Nanobody variants against beta-hydroxyacyl-ACP dehydratase

The target is beta-hydroxyacyl-ACP dehydratase from Actinomycetes: MLEYADLTAILPHRHPILQVDRVLEVEPGRRIVATKAVTGTEPCFAGLAEGLPQSAYAYPAALIVESLGQAGAVLWLLSAQAGGETPEGTLVFGAARDFEFLGAAYPGDVLRHEVVVESLKPNSAVMRGETWVGERRIAVVGSMLAVARPDTELAAGPTG

The starting nanobody, numbered sequentially along its chain: EVQLVESGGGLVKPGGSLRLSCAASGFMIKVRPLAWFRQAPGKEREFVSAINYGGMTEYADSVKGRFTISRDNAKNSLYLQMNSLRAEDTAVYYCAAKSNIIRRSWGPENFDYWGQGTLVTVSS

In silico complex, binder last:
């Protein structure tokens, strides 16, 4: 199990854009199970009109996919730490494809992200991810590409 | 305050053994890449060994088979077991940690936390 403090040592994301709270299980090179709680305090719920029905408070699909992608990022970053003569480079995320949006999450729900490695190479991975709320699958990302890029292709590092 | 404190250095004869320790405080080492570097007099600091999350290890060619890196997350500590020591292993040994894991490189510029060093002298 990895706690939020562990995630801040893995991901470059910070408050308020770090959108994974906990890792329940991780097997580097294979799979991850991570969670993000959806709360009424999310920025996406700011400024909504009064009197709206429950359906107006669905957590946006783009944020579900972002949170799922961050779970995949944890899996990639830990998986790419293979020992030995591993080539240098900066670990980055590429394209995601084949989205399915099957349901919604609301304040009080917990997103459970399940990501598996489908192909792993020394400098790249292809992953598939799903997001669940309880027993309901609410989203799928069929393909997520992650790579290591040579530092000569990156003009500037992250700023703090 | 973040600190890394090395210990276990000393004088040893060629062929002997030493075990270095590095105690971390002010941050958790659990998921961070950790490394040992060394610096001989008049030379640049050089990579010795590293350990990643999940216990995967790397070694400089000059120490492979003789040195073993390990970590203890419960004690928040890093270790280097040095066997079959040679005169060329004489150096100040430094413990180092990365602030994150996004860069894979083991160059010293990719480490943000450093200890004060512990001297290892291998001499007849």
């Amino acid at each position: 199990m990895l706690e939020y403090a562990d995630l801040t040592a893995i991901l470059p994301h910070r408050h308020p854009i770090l959108q994974v709270d906990r890792v329940l299980e991780v097997e580097p090179g294979r799979r991850i199970v991570a969670t993000k709680a959806v709360t009424g305090t999310e920025p996406c719920f700011a400024g909504l009109a009064e009197g709206l029905p429950q359906s107006a408070y669905a957590y946006p699909a783009a944020l579900i996919v972002e949170s799922l992608g961050q779970a995949g990022a944890v899996l990639w970053l830990l998986s790419a730490q293979a020992g030995g003569e591993t080539p240098e480079g900066t670990l980055v995320f590429g394209a995601a494809r084949d989205f399915e949006f099957l349901g919604a999450a609301y304040p009080g729900d917990v997103l459970r992200h399940e990501v598996v490695v489908e192909s792993l190479k020394p400098n790249s991975a292809v992953m598939r991810g799903e997001t669940w709320v309880g027993e309901r699958r609410i989203a799928v990302v069929g393909s997520m590409l992650a790579v290591a890029r040579p530092d000569t292709e990156l003009a500037a590092g992250p700023t703090g | 305050e973040v600190q890394l404190v090395e210990s276990g250095g000393g004088l040893v004869k060629p062929g002997g053994s030493l075990r270095l320790s590095c105690a971390a405080s002010g941050f958790m080492i659990k998921v961070r890449p950790l490394a040992w570097f060394r610096q001989a007099p008049g030379k640049e600091r050089e990579f010795v060994s590293a350990i990643n999350y999940g216990g995967m290890t790397e070694y400089a060619d000059s120490v492979k088979g003789r040195f073993t890196i390990s970590r203890d997350n419960a004690k928040n500590s890093l270790y280097l077991q040095m066997n079959s020591l040679r005169a060329e292993d004489t150096a100040v040994y430094y413990c180092a940690a990365k602030s994150n894991i996004i860069r894979r490189s083991w160059g010293p510029e990719n480490f943000d936390y450093w200890g004060q060093g512990t001297l290892v002298t291998v001499s007849s």

However plausible they seem, all structures and binding effects here are computed predictions, not measurements.

1. Does removing a hydroxyl from the binder's CDR2, with Tyr53→Phe, matter? Result: predicted affinity is about the same, and the starting design remains the baseline. Neither version can be placed reliably on the target, so the hydroxyl's role is unclear.

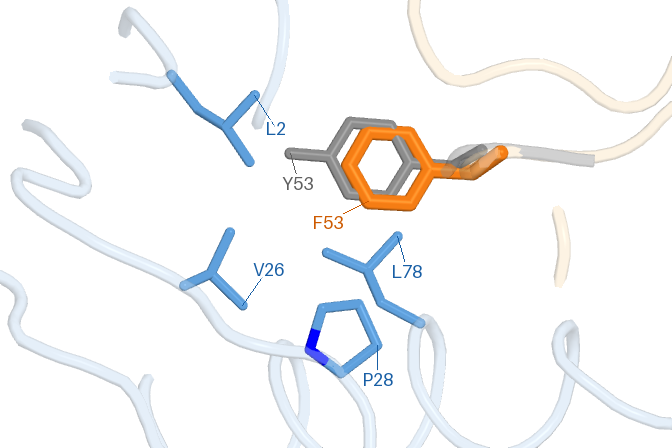
Tyr53→Phe, with the old side chain gray, the new one orange, and target residues Leu2, Val26, Pro28 and Leu78 blue. Dashes in these pictures mark polar contacts in a single prediction; the text follows the consensus of the predictions, so the two can differ.

2. What does Asn100→Val do in CDR3? Result: predicted affinity decreases. A polar amide gives way to a branched hydrocarbon, but with no dependable binding geometry before or after, contacts cannot explain the loss.

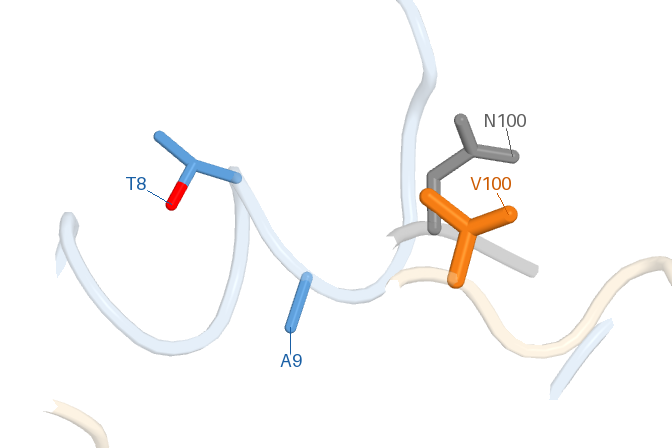
Asn100→Val, with target residues Thr8 and Ala9.

3. How does Arg104→Trp fare, further along CDR3? Result: this swap decreases predicted affinity. It exchanges a flexible, positive side chain for a bulky aromatic one, and the binder's placement stays uncertain.

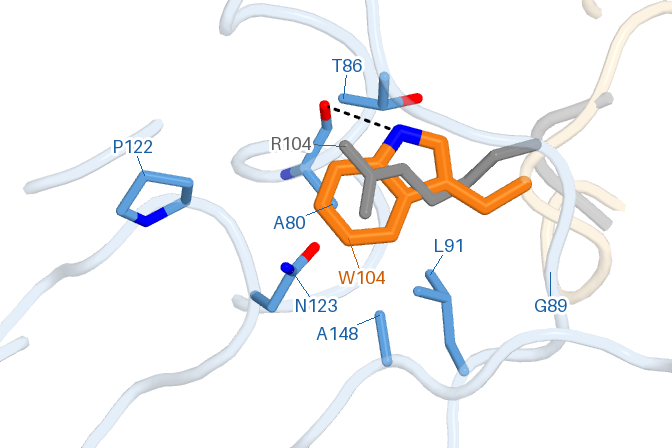
Arg104→Trp, with target residues including Ala80, Thr86, Gly89 and Leu91.

4. What about a smaller ring there, Arg104→His? Result: predicted affinity decreases, again without a trustworthy pose. Both rings give up arginine's flexibility and steady positive charge, so either property may matter.

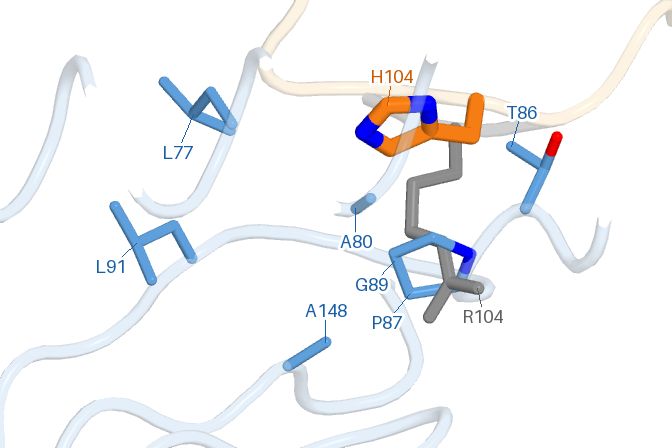
Arg104→His, with target residues including Leu77, Thr86, Pro87 and Leu91.

5. What happens when Glu58→Leu in CDR2 joins Ile101→Lys, Arg103→Leu and Arg104→Tyr in CDR3? Result: the candidate's predicted affinity decreases. Every swap alters a charge, and the uncertain structure cannot separate their effects.

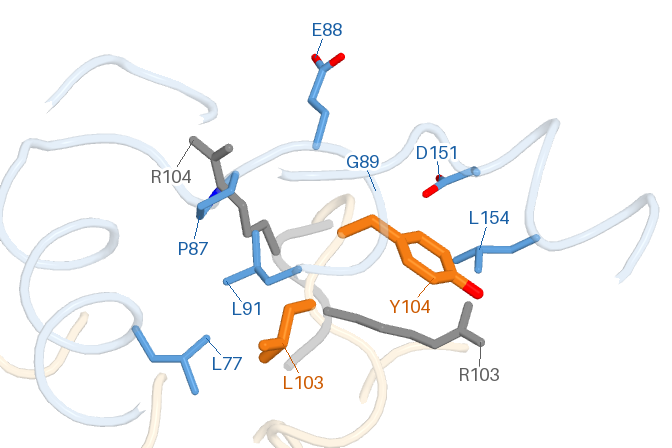
Arg104→Tyr and Arg103→Leu, with target residues including Leu77, Pro87, Glu88 and Leu91.

6. How does an aromatic ring at binder position 100, Asn100→Phe, compare with the baseline? Result: a decrease in predicted affinity. No contacts can be trusted, but valine and phenylalanine together suggest that purely hydrophobic side chains suit this position poorly.

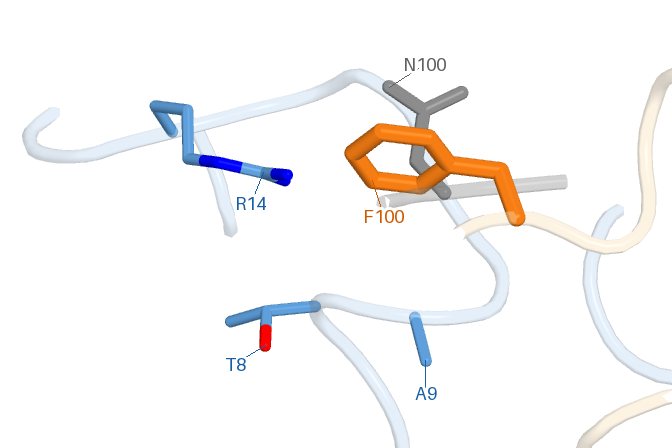
Asn100→Phe, with target residues Thr8, Ala9 and Arg14.

7. What comes of changing all three CDRs, with Val31→Ala, Asn52→His, Tyr53→Asp and Ile101→Asp? Result: predicted affinity decreases. The binder sheds hydrophobic surface and gains two negative charges, though without a settled pose the cause remains open.

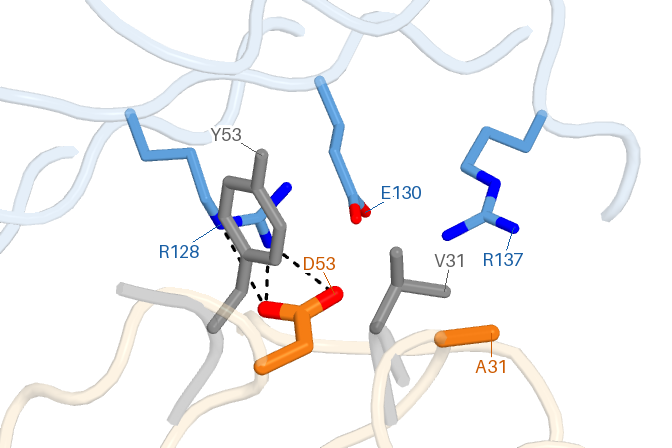
Tyr53→Asp and Val31→Ala, with the old binder laid onto the new pose and target residues Arg128, Glu130 and Arg137.

8. And if Val31→Ala in CDR1 comes with Ser99→Thr, Asn100→Phe and Arg103→Tyr in CDR3? Result: the combination decreases predicted affinity, and its placement is unreliable. Asn100→Phe is unfavorable alone and may contribute, but the other swaps are not isolated.

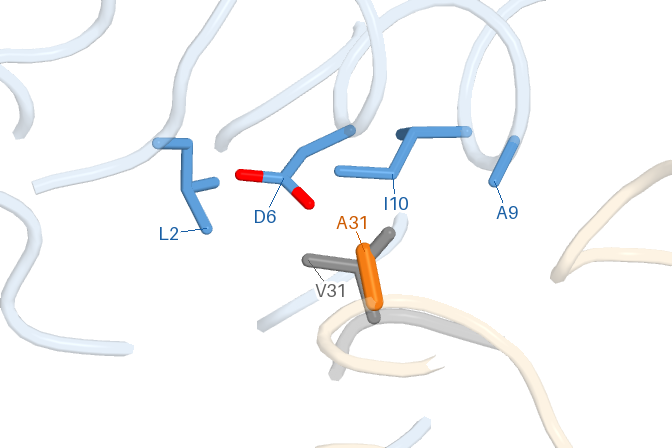
Val31→Ala, with target residues Leu2, Asp6, Ala9 and Ile10.

9. What is the effect of Lys30→Trp in CDR1? Result: predicted affinity decreases, leaving the starting design as the baseline. Either the lost charge or the added bulk could be responsible, and the structure is too uncertain to say which.

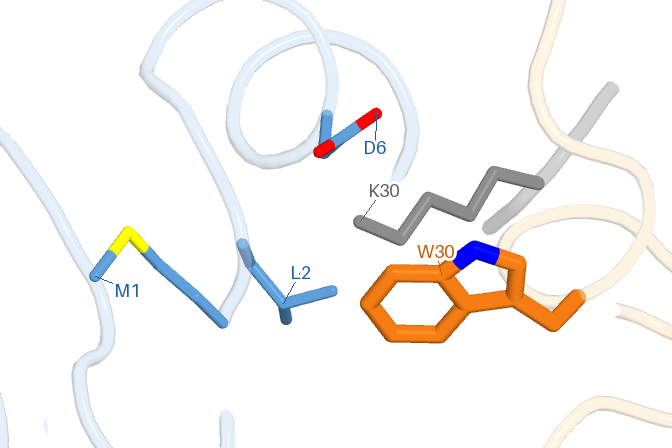
Lys30→Trp, with target residues Met1, Leu2 and Asp6.

10. Does trading one hydrophobic residue for another in CDR3, Ile102→Met, make a difference? Result: predicted affinity increases greatly, and this candidate becomes the baseline. The binder now takes a credible pose. Its Met102 rests against target Pro12 in a loop and Leu77 in a helix, while its backbone hydrogen-bonds to that of target Leu91. Isoleucine branches right beside the backbone, so removing that branch plausibly lets the side chain reach this nonpolar patch and the main chains pair.

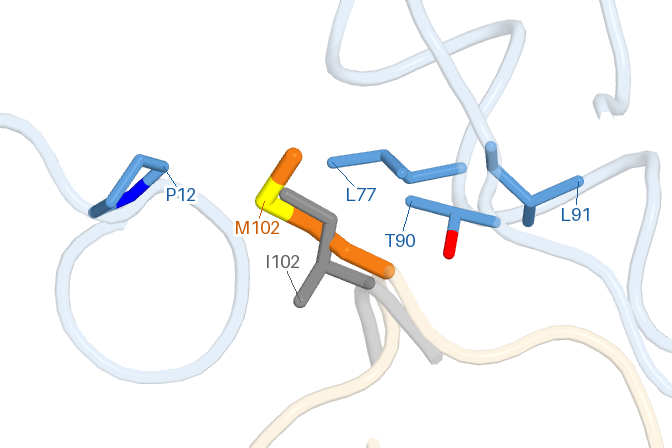
Ile102→Met, with target residues Pro12, Leu77, Thr90 and Leu91.

11. How does CDR3 respond to Lys98→Gln, Ile101→Phe, Met102→Thr and Trp106→Phe? Result: predicted affinity decreases sharply, and the defined pose is lost. In the baseline, binder Lys98 hydrogen-bonds to target Gln81, Ile101 lies against target Ile10 and Leu77, and Trp106 covers target Gln81 through Gly83. Threonine also returns a branch beside the backbone at 102, with less hydrophobic reach than methionine. Any of these changes could contribute.

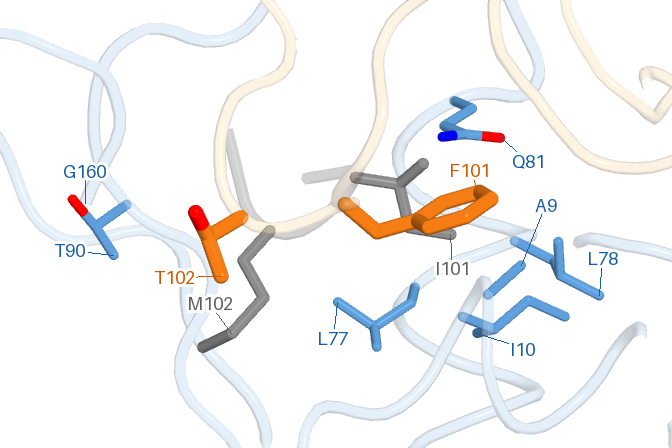
Ile101→Phe and Met102→Thr, with target residues including Ile10, Leu77, Leu78 and Gln81.

12. What does an extra positive charge in CDR3, Gly107→Arg, bring? Result: predicted affinity is essentially unchanged, and the baseline stands. Glycine has no consistent target contact, whereas arginine lies against target Glu88 and forms a salt bridge with it. Meanwhile, binder Glu109 no longer sits near that like charge, but binder Asn110 loses its hydrogen bond to it. The gains and losses may simply cancel.

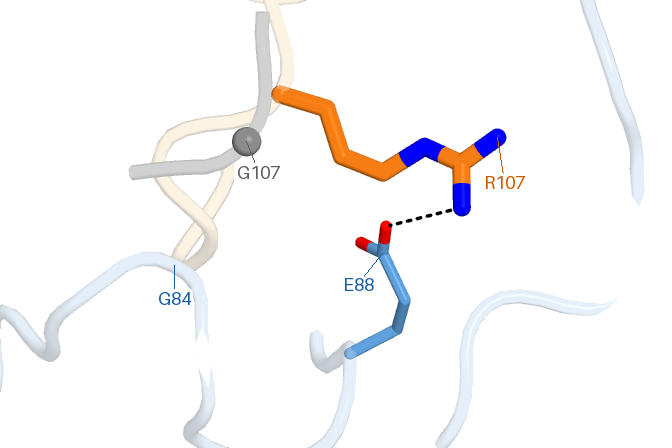
Gly107→Arg, with target residues Gly84 and Glu88.

13. Where do Lys30→Ile in CDR1 and Arg103→Asn, Trp106→Tyr and Gly107→Pro in CDR3 lead? Result: to a large decrease in predicted affinity, with no reliable placement. Isoleucine cannot reproduce lysine's salt bridge with target Asp6 or its hydrogen bond to the target's Met1 backbone. Tyrosine may not preserve tryptophan's packing and hydrogen bond at target Ala82. Binder Arg103 and Gly107 make little contact, but their replacements could reshape the loop. No single swap can be blamed.

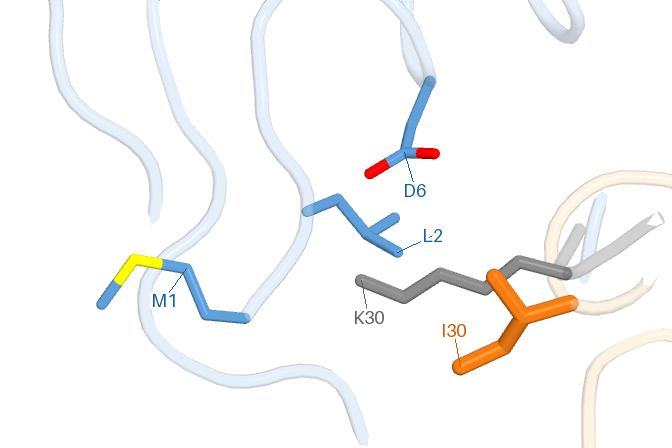
Lys30→Ile, with the variant laid onto the earlier design's pose and target residues Met1, Leu2 and Asp6.

14. What of Met102→Leu, Arg103→Asn, Ser105→Gly and Asn110→Asp, all in CDR3? Result: predicted affinity decreases steeply, and the pose becomes uncertain. In the baseline, binder Ser105 and Asn110 both hydrogen-bond to target Glu88, which Arg103 just grazes. Removing a positive charge and adding a negative one near that glutamate could be repulsive, though this candidate cannot separate the four swaps.

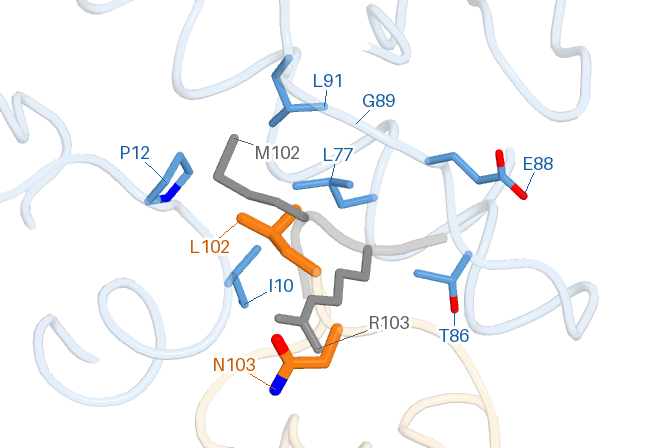
Met102→Leu and Arg103→Asn, with target residues including Pro12, Leu77, Glu88 and Leu91.

15. What does Ser105→Gly do alone? Result: predicted affinity increases, and the swap joins Met102 in the baseline. Serine's contacts with target Glu88 give way to a hydrogen bond between the glycine backbone and that of target Ala82. The backbone of binder Gly107 now bonds to target Glu88, while binder Arg104 stops resting on target Ala82 and Gly89. Glycine's flexibility may let the loop fit more closely against the target's helix.

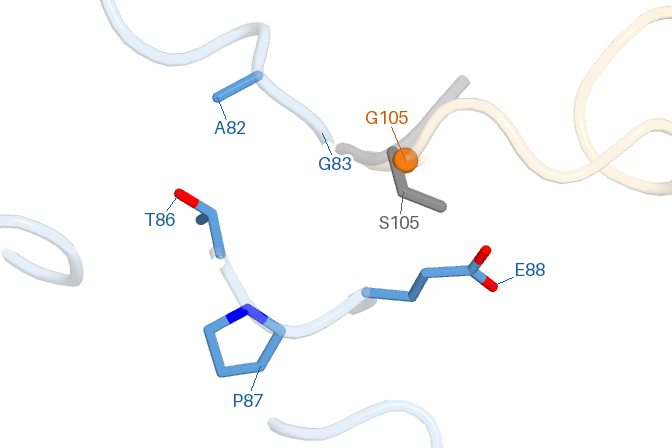
Ser105→Gly, with target residues Ala82, Gly83, Thr86, Pro87 and Glu88.

16. What follows from Met28→Ser in CDR1 with Ser99→Ala, Asn100→Thr and Met102→Leu in CDR3? Result: an increase in predicted affinity, so all four swaps are kept. Where asparagine has no lasting contact, Thr100 touches target Ala9 and hydrogen-bonds to its backbone, a bond that valine and phenylalanine side chains cannot make. Leu102 still meets target Pro12 and Leu77 but lacks the backbone bond to Leu91. Ser28 newly brushes target Asp6, and Ala99, like serine, only skims target Ala9. The pose also shifts: binder Arg32 gains contact with target Ala9, and Asn52 with target Gln81 and Gly84, while binder Lys30 loses its salt bridge and Pro33 and Tyr53 lose some packing. The credit belongs to the set.

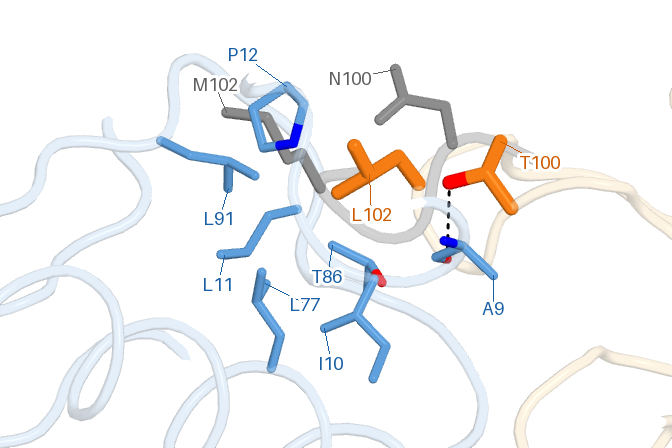
Met102→Leu and Asn100→Thr, with target residues including Ala9, Pro12, Leu77 and Leu91.

Candidate 16 is the best overall, carrying Met28→Ser, Ser99→Ala, Asn100→Thr, Ile102→Leu and Ser105→Gly. Its predicted affinity is far above the starting design's, and its interface is modelled with moderate confidence.

Its sequence is: EVQLVESGGGLVKPGGSLRLSCAASGFSIKVRPLAWFRQAPGKEREFVSAINYGGMTEYADSVKGRFTISRDNAKNSLYLQMNSLRAEDTAVYYCAAKATILRRGWGPENFDYWGQGTLVTVSS

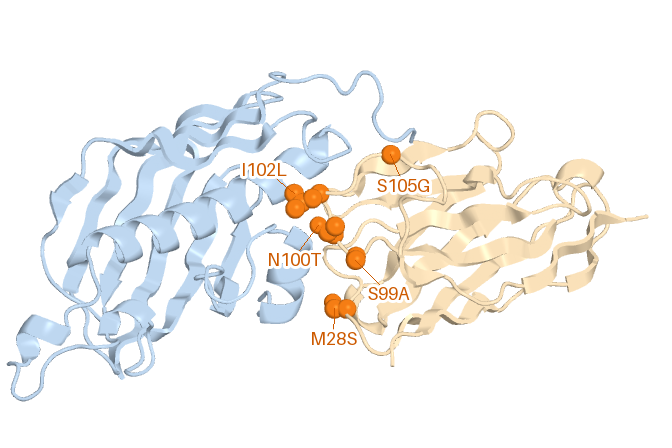
The whole final complex, with the target pale blue, the binder pale orange and side chains that differ from the start as orange spheres.

So what does this target want from a binder? The predictions favor aliphatic side chains at binder positions 101 and 102, covering target Ile10, Pro12 and Leu77. At 102 they favor methionine or, in the final combination, leucine, neither of which branches beside the backbone. Around this core, binder Val31 meets target Leu2, Asp6 and Ile10, and binder Tyr53 meets target Pro28, Leu78 and Gln81.

They also favor hydrogen bonds to the target's backbone, supplied by binder Lys30, Asn52 and Thr100, and a flexible glycine at 105. Positive side chains suit the target's acidic loop: in the final model, binder Lys98 and Arg104 form salt bridges with target Glu85, against which binder Trp106 also rests.

The predictions argue against purely hydrophobic side chains at binder position 100, rings at 104 and tryptophan at 30. Making CDR3 more negative also looks risky: since Leu102 and Gly105 both appear in the best design, suspicion for candidate 14 falls on Arg103→Asn and Asn110→Asp, although neither is tested alone.